# Side-chain changes in a minibinder against a bacterial PASTA domain

The surface covered by this 77-residue helical minibinder lies on a PASTA domain-containing protein from a Bacillota bacterium. It comprises a loop near the target's N-terminus, a strand bearing basic and hydrophobic side chains, and the C-terminal tail. All structures and binding outcomes described here are computed, and none has been measured.

Target sequence: MPAVAQIPDVLCFFAAEAEHLLRESGYQTSILYSLPPAGELKAGSALRVIRQRYRPEANVVEITVAPESWD

Starting binder: SRRRRRRRAFAQAVLNGDISAIEEEYDENRDVLRDILKDELKGLSDDLLDELADQKMQNVVSSGQISSLRKFILSIQ

Predicted starting complex, target first:
Amino acid sequence: MPAVAQIPDVLCFFAAEAEHLLRESGYQTSILYSLPPAGELKAGSALRVIRQRYRPEANVVEITVAPESWD
Amino acid sequence: SRRRRRRRAFAQAVLNGDISAIEEEYDENRDVLRDILKDELKGLSDDLLDELADQKMQNVVSSGQISSLRKFILSIQ
């Protein structure tokens, strides 16, 4: 544990909170969007993290975000 | 009712940071979390909801990240 950095679990967080927490923890962030087929978001829909992957070569945590509701 | 009590017990264990309580009733707690996720992420497929619930639960019991789960629970109040 002390010898290996633990990647913060930001699954289900609001995307902005996840990015903030990861950057505070020393990681770069990369955001991928999982959007509905029409590509439209309802006004006011929040984006939440539904997947996270660490890319050690760039010290980046890639988060995939999706709206809480769509169509 | 029984489902409401289970949800309340799950939330209380998470808020208390009680990893042992979460792990002791792992399958039941995972099912509760899945129901919570379905309510909050209505557009996700059942497969993605299952994967998300499993990953959150594993992060708690394998990596001790119950504070992450707590933060999520508090965000949906």

Each mutant is compared with the parent, meaning the best design up to that point. Target residues are identified as such, and all others belong to the binder.

## Asp39→Lys/Ser63→Gly

Against the target, the Asp39→Lys/Ser63→Gly mutant is predicted to perform better than the parent. Ser63, in helix 4, only grazes target Gln6, whereas Gly63 forms a backbone hydrogen bond to it. Position 39, in helix 3, has no lasting contact with either side chain. Glycine may let the backbone approach more closely, although the two changes are not tested separately. Both are carried forward.

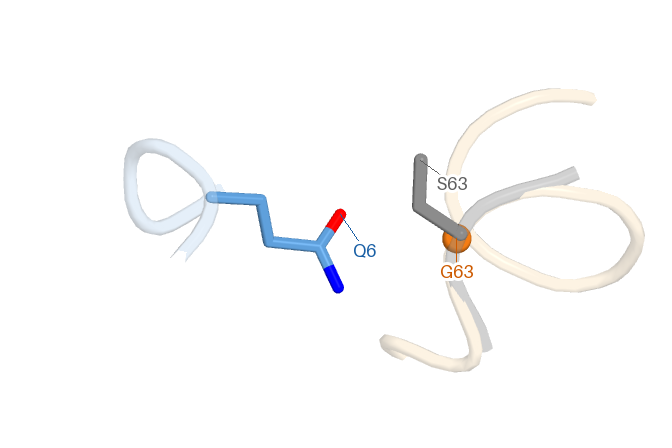
Ser63→Gly beside target Gln6, with the old side chain in gray, the new one in orange and target residues in blue, as in all close-ups. Only one of the repeated predictions is pictured each time, with dashes for its possible hydrogen bonds; some don't hold up in repeat predictions, and the text doesn't count them.

## Ile66→Val

Ile66→Val leaves the binder's modelled hold on the target about as it was. Neither residue makes steady contact from this position in helix 5, so the missing carbon probably matters little. The parent keeps Ile66.

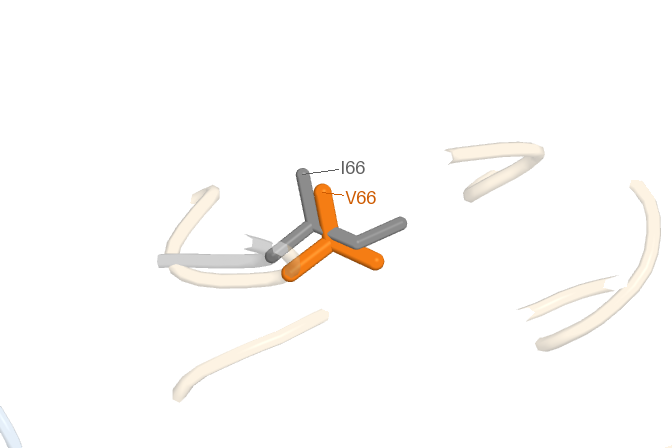
Ile66→Val, with no target residue near enough to draw.

## Leu41→Met/Lys56→Glu

Leu41→Met/Lys56→Glu is expected to weaken the complex greatly. In the parent, loop residue Leu41 rests against target Arg48 and Glu68. Lys56, in helix 4, forms a salt bridge with target Asp9, hydrogen-bonds to the backbone of target Leu11 and lies along target Leu11 and Cys12. The mutant cannot be placed reliably and is dropped. Repulsion between Glu56 and target Asp9 is a plausible cause, though Met41 may contribute.

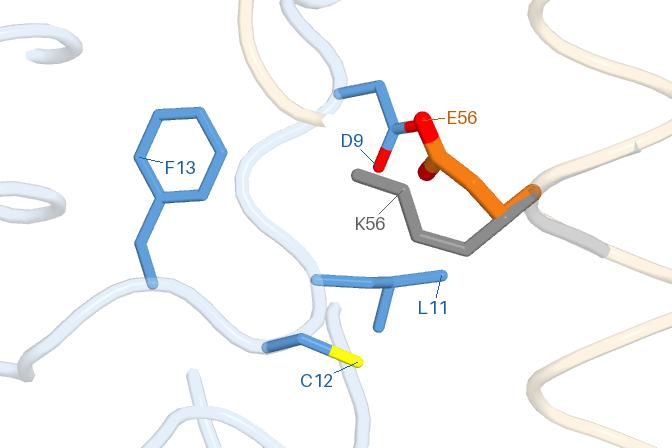
Lys56→Glu laid onto the parent's pose, with target Asp9, Leu11, Cys12 and Phe13.

## Asn59→Lys

Introducing Asn59→Lys decreases the binder's predicted affinity. Asn59, in helix 4, hydrogen-bonds to target Asp9. Lysine still touches that residue but forms neither this bond nor a salt bridge, suggesting that the fit of the short amide counts for more than an opposite charge. Asn59 stays.

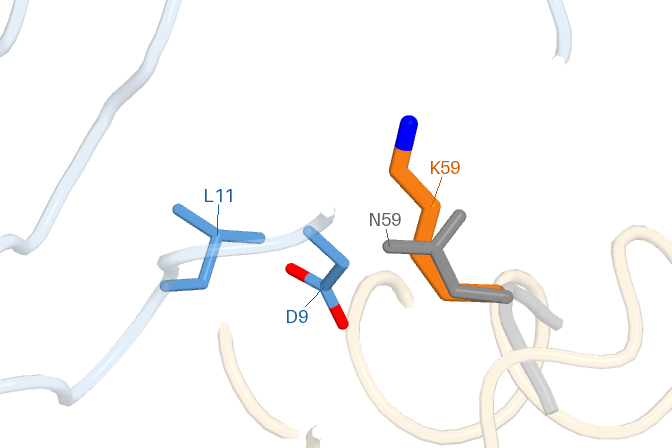
Asn59→Lys beside target Asp9 and Leu11.

## Gln65→Asp

The Gln65→Asp mutant is computed to perform far worse against the target than the parent. From its loop, Gln65 hydrogen-bonds to target Gln6 and the backbone of target Ile7 and Asp9, while resting on target Pro8. Aspartate keeps none of these contacts, and the bond from Gly63 to target Gln6 also disappears. The acid is probably too short, and it lacks the amide's hydrogen-bond donor. Gln65 is retained.

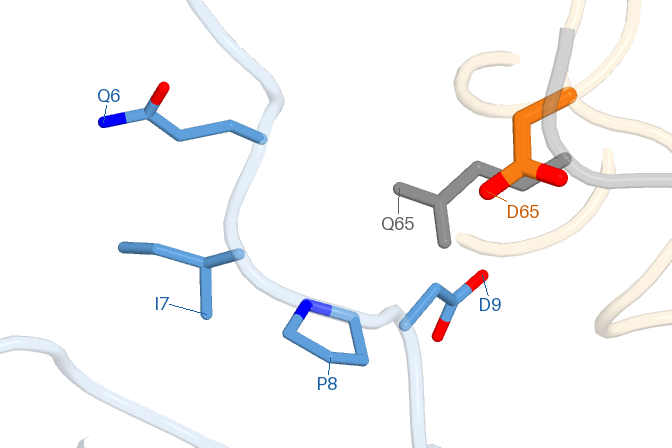
Gln65→Asp beside target Gln6, Ile7, Pro8 and Asp9.

## Asn59→Glu

Asn59→Glu leaves the predicted hold on the target far looser, with no dependable binding pose. The change replaces a hydrogen-bond partner of target Asp9 with a like charge, which may explain why it costs more than lysine does here. The parent is unchanged.

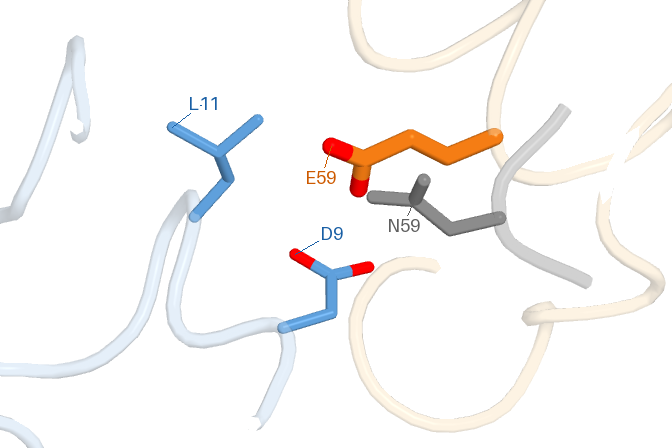
Asn59→Glu beside target Asp9 and Leu11.

## Lys56→Trp

Lys56→Trp is expected to weaken the complex. Tryptophan still covers target Leu11 and Cys12 but gives up the salt bridge to target Asp9 and the bond to the target backbone. Elsewhere, Lys42 loses its backbone bond to target Glu68, and Leu41 leaves target Arg48. Glu51 gains salt bridges to target Arg51 and Arg53, and Glu40 escapes the like charge of target Glu68, but these gains apparently do not compensate. Lys56 stays.

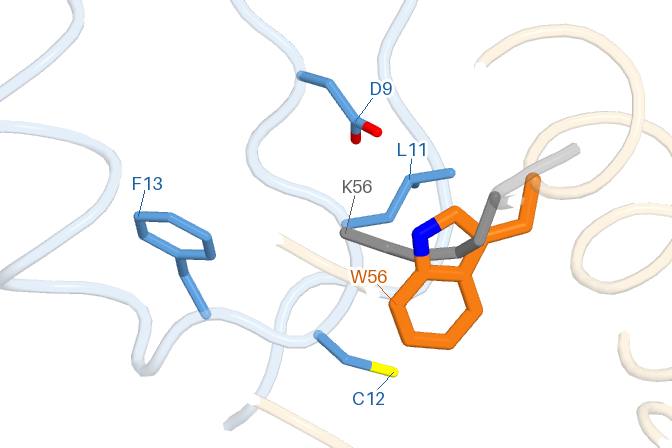
Lys56→Trp beside target Asp9, Leu11, Cys12 and Phe13.

## Leu41→Glu

Introducing Leu41→Glu sharply decreases the computed affinity. Leucine sits against target Arg48 and Glu68, whereas the mutant has no reliable placement. Losing a hydrophobic side chain and bringing an acid near target Glu68 probably outweigh any attraction to the arginine. Leu41 is kept.

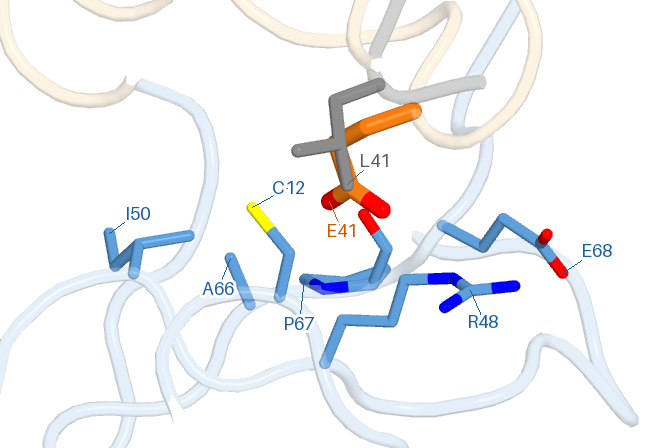
Leu41→Glu with target Cys12, Arg48, Ile50, Ala66, Pro67 and Glu68.

## Gly43→Leu

Against the target, the Gly43→Leu mutant is predicted to perform on par with the parent. This loop glycine only brushes target Glu68 and Trp70, while leucine settles against target Ser69 and Trp70. The extra contact with the tail brings no evident benefit, and the change is not adopted.

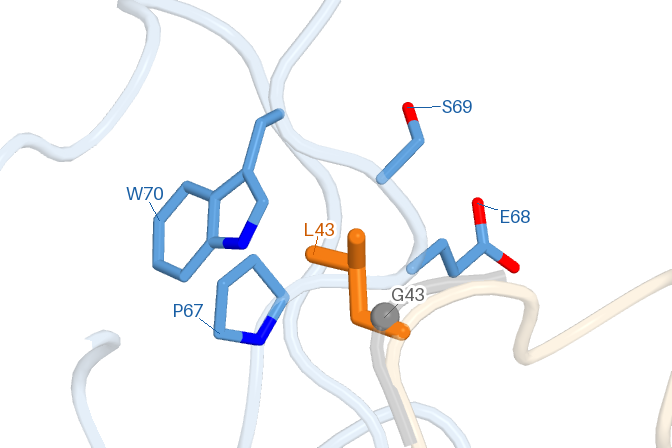
Gly43→Leu beside target Pro67, Glu68, Ser69 and Trp70.

## Leu37→Arg/Lys56→Arg

Leu37→Arg/Lys56→Arg leaves the modelled hold much looser than the parent's. Leu37, in helix 3, and Lys56 both contact target Cys12, and the lysine also pairs with target Asp9. No trustworthy pose emerges for the mutant, which is discarded. Bulky, charged guanidinium groups may fit poorly around the target's cysteine, but neither change can be blamed individually.

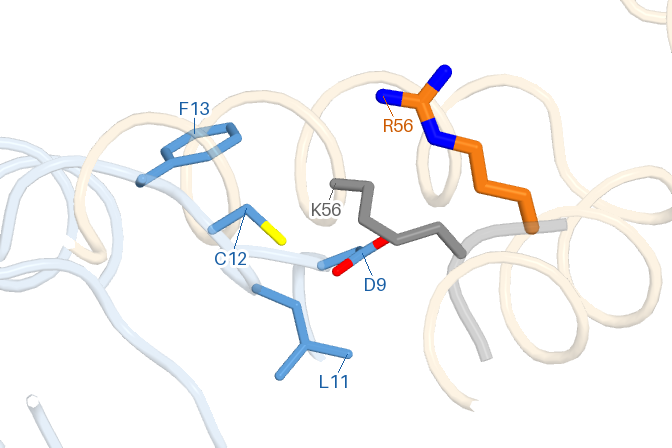
Lys56→Arg laid onto the parent's pose, with target Asp9, Leu11, Cys12 and Phe13.

## Glu40→His/Lys42→Gln/Gln55→Glu

Glu40→His/Lys42→Gln/Gln55→Glu is expected to strengthen the complex. His40 removes an acid from beside target Glu68 and forms a backbone-to-backbone hydrogen bond with target Ser69. Position 42 exchanges its backbone bond to target Glu68 for one to target Ser69. In helix 4, Glu55 preserves glutamine's contact with target Leu11 and adds a salt bridge to target Arg53.

Glu51 also gains salt bridges to target Arg51 and Arg53, and Leu41 trades contact with target Glu68 for target Ile50. Better charge matching is a reasonable explanation, although no single change is isolated. All three enter the parent.

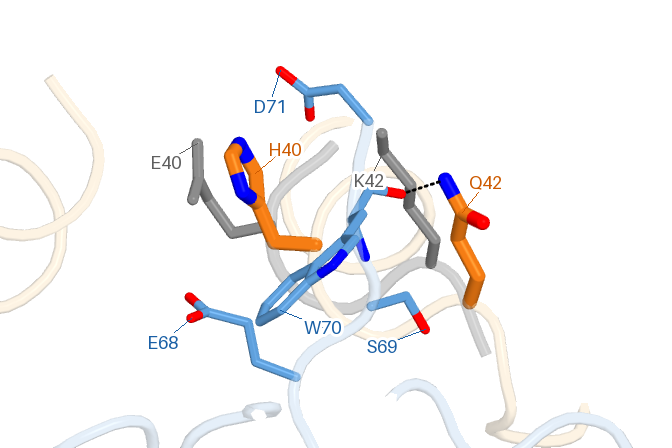
Lys42→Gln and Glu40→His beside target Glu68, Ser69, Trp70 and Asp71.

## His40→Phe/Gln42→His

Introducing His40→Phe/Gln42→His leaves the predicted affinity essentially unchanged. Both backbone bonds to target Ser69 disappear: Phe40 only skims the tail, though His42 still leans on the serine. These bonds therefore seem dispensable. The parent stands.

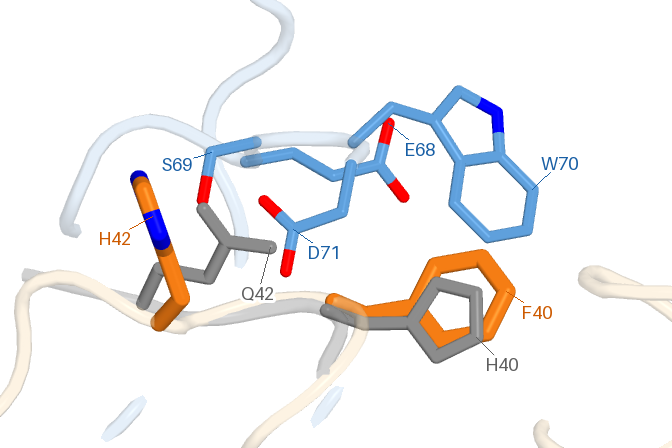
Gln42→His and His40→Phe beside target Glu68, Ser69, Trp70 and Asp71.

## Lys39→Gly/Gln42→Lys/Arg70→Lys

The Lys39→Gly/Gln42→Lys/Arg70→Lys mutant is computed to perform about as well as the parent. Position 39 loses a faint contact with target Ser69, and position 42 gives up its bond to that residue for glancing contact with target Glu68 and Trp70. Position 70, in helix 5, remains off the interface. Lys56 gains contact with target Cys12, while Gln65 loses target Pro8. The tail again appears tolerant, and none of the changes is kept.

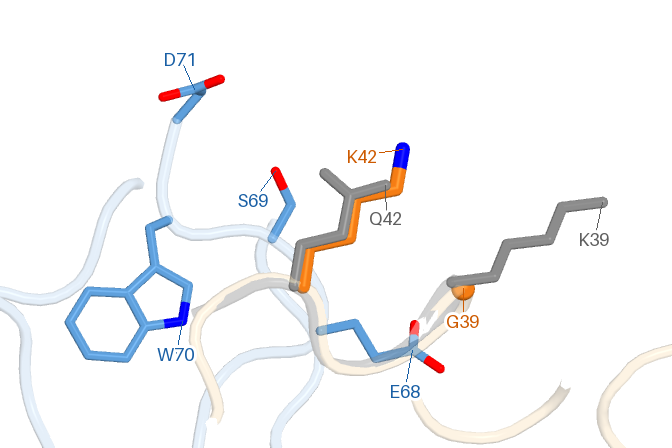
Gln42→Lys and Lys39→Gly with target Glu68, Ser69, Trp70 and Asp71.

## Leu44→Ala/Glu55→Asp/Gln65→Asn

Leu44→Ala/Glu55→Asp/Gln65→Asn leaves the predicted hold far looser. Loop residue 44 no longer reaches target Ile50, Asp55 touches target Leu11 but loses the bridge to target Arg53, and Asn65 disengages from the target's N-terminal loop. His40, Glu51 and Gly63 also lose polar contacts, despite some new packing elsewhere on target Cys12 and Ile50. Each change shortens a side chain while keeping its general character, suggesting that reach matters at one or more of these positions. The mutant is dropped.

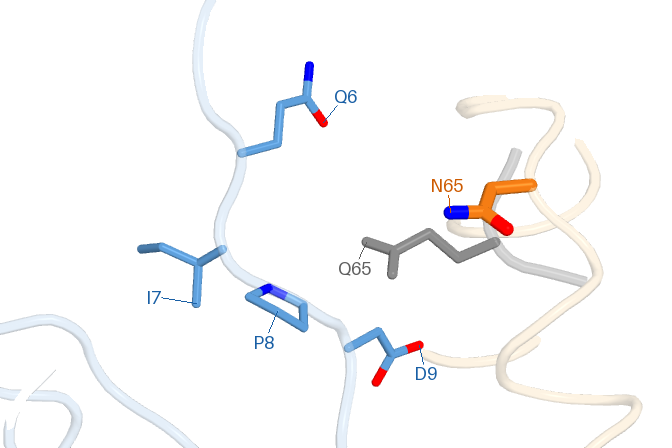
Gln65→Asn beside target Gln6, Ile7, Pro8 and Asp9.

## Ala53→Thr

Ala53→Thr is expected to strengthen the complex. Neither side chain steadily touches the target from this position in helix 4, although Lys56, a turn away, regains contact with target Cys12. A small adjustment of the helix is possible, but the contacts do not fully explain the gain. Thr53 is carried forward.

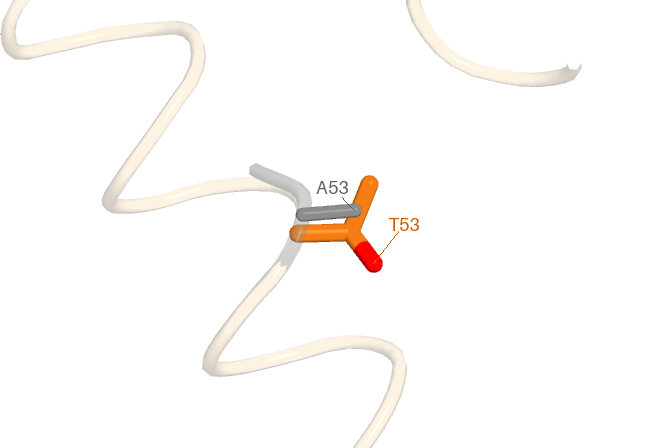
Ala53→Thr, with no target residue near enough to draw.

## Ser68→Asn/Ser75→Asn

Introducing Ser68→Asn/Ser75→Asn into helix 5 decreases the modelled affinity. Ser68 hydrogen-bonds to the backbone and side chain of target Asp9 and touches target Phe13, whereas Asn68 merely rests on the aspartate. Asn75 loses serine's bond to target Arg48, and Lys56, Gly63 and Phe72 also shed contacts. Asparagine may be too large at position 68, but its effect cannot be separated from that at 75. Both serines stay.

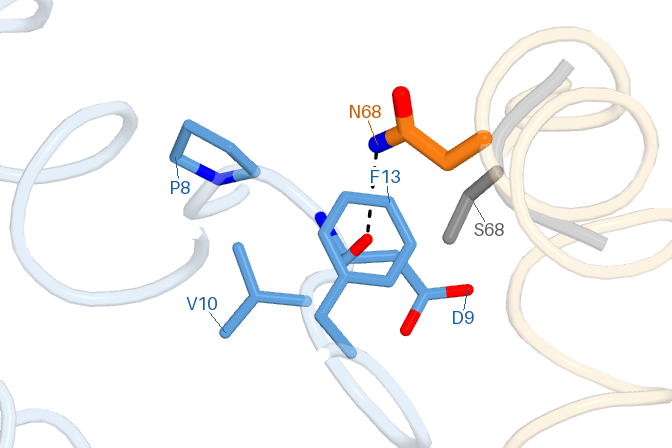
Ser68→Asn beside target Pro8, Asp9, Val10 and Phe13.

## Lys56→Asn

Against the target, the Lys56→Asn mutant is predicted to perform far worse than the parent. Asparagine still touches target Leu11 but loses the bond to its backbone, the salt bridge to target Asp9 and the contact with target Cys12. Gly63 and Gln65 also lose hydrogen bonds to that loop. Lysine seems to supply both charge and a long nonpolar stem, and tryptophan may suffer less because it replaces the stem's packing. Lys56 is retained.

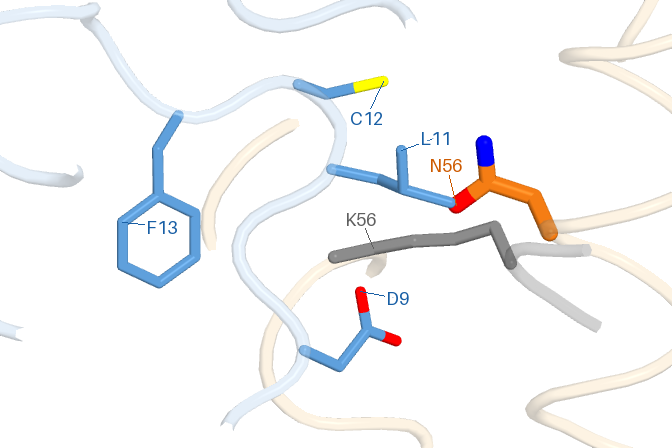
Lys56→Asn beside target Asp9, Leu11, Cys12 and Phe13.

## Ser75→Glu

Ser75→Glu leaves the computed hold about as it was. A salt bridge replaces the hydrogen bond to target Arg48, and glutamate also contacts target Phe14. It lies close to target Glu17, however, and repulsion may cancel those gains. The parent keeps Ser75.

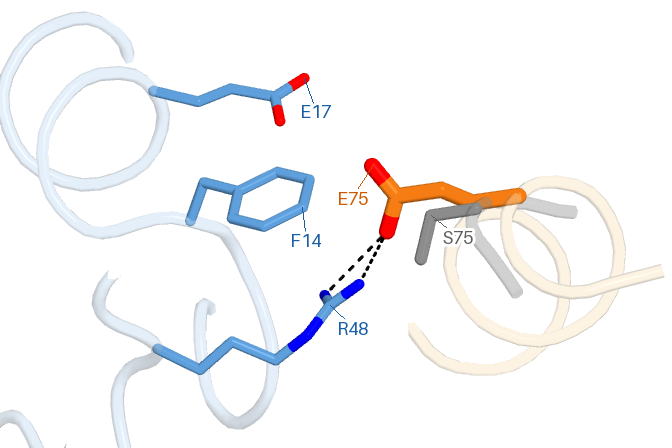
Ser75→Glu beside target Phe14, Glu17 and Arg48.

## Glu55→Tyr

Glu55→Tyr is expected to weaken the complex severely. In this parent, Glu55 rests on target Leu11 without its earlier salt bridge. Tyrosine contacts target Asp9 as well, and Leu41 and Ser75 gain some packing. However, Glu51 loses its bridge to target Arg51, Leu52 leaves target Ile50, and Gly63 loses its bond to target Gln6. These losses all lie along helix 4, suggesting that the ring displaces it. The change is not adopted.

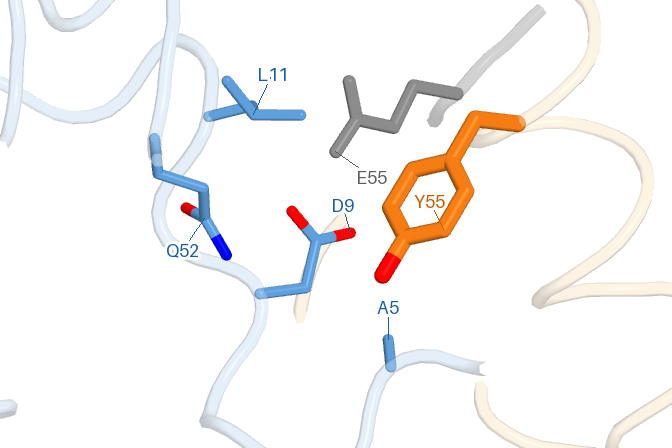
Glu55→Tyr beside target Ala5, Asp9, Leu11 and Gln52.

## Asp39→Lys/Glu40→His/Lys42→Gln/Ala53→Thr/Gln55→Glu/Ser63→Gly

The best design overall combines these six changes. It is predicted to bind far better than the starting binder, and its interface is modelled with confidence.

Final binder: SRRRRRRRAFAQAVLNGDISAIEEEYDENRDVLRDILKKHLQGLSDDLLDELTDEKMQNVVSGGQISSLRKFILSIQ

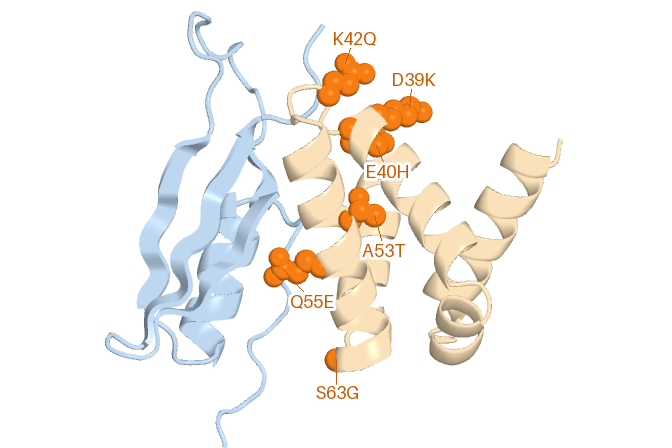
The whole final complex, with the target in pale blue, the binder in pale orange and side chains that differ from the start as orange spheres.

The predictions favor a binder that surrounds target Asp9 and the neighboring backbone with well-fitted polar groups: lysine at 56, a short amide at 59, a longer amide at 65 and probably a small hydroxyl at 68. Beside this network, Leu41, Leu44, Leu52 and Phe72 cover the hydrophobic patch of target Leu11, Cys12 and Ile50. Glycine at 63, an acid at 55 and removal of the acid at 40 are favored as parts of combined changes, while threonine at 53 appears to help indirectly. Positions 42, 43, 66 and 75 tolerate some substitution.

The modelled results argue against acids at 41, 59 or 65, a bulky ring at 55, and replacing Lys56. They also give little reward for extra packing on the target's tail, or for a salt bridge that brings a like charge close by.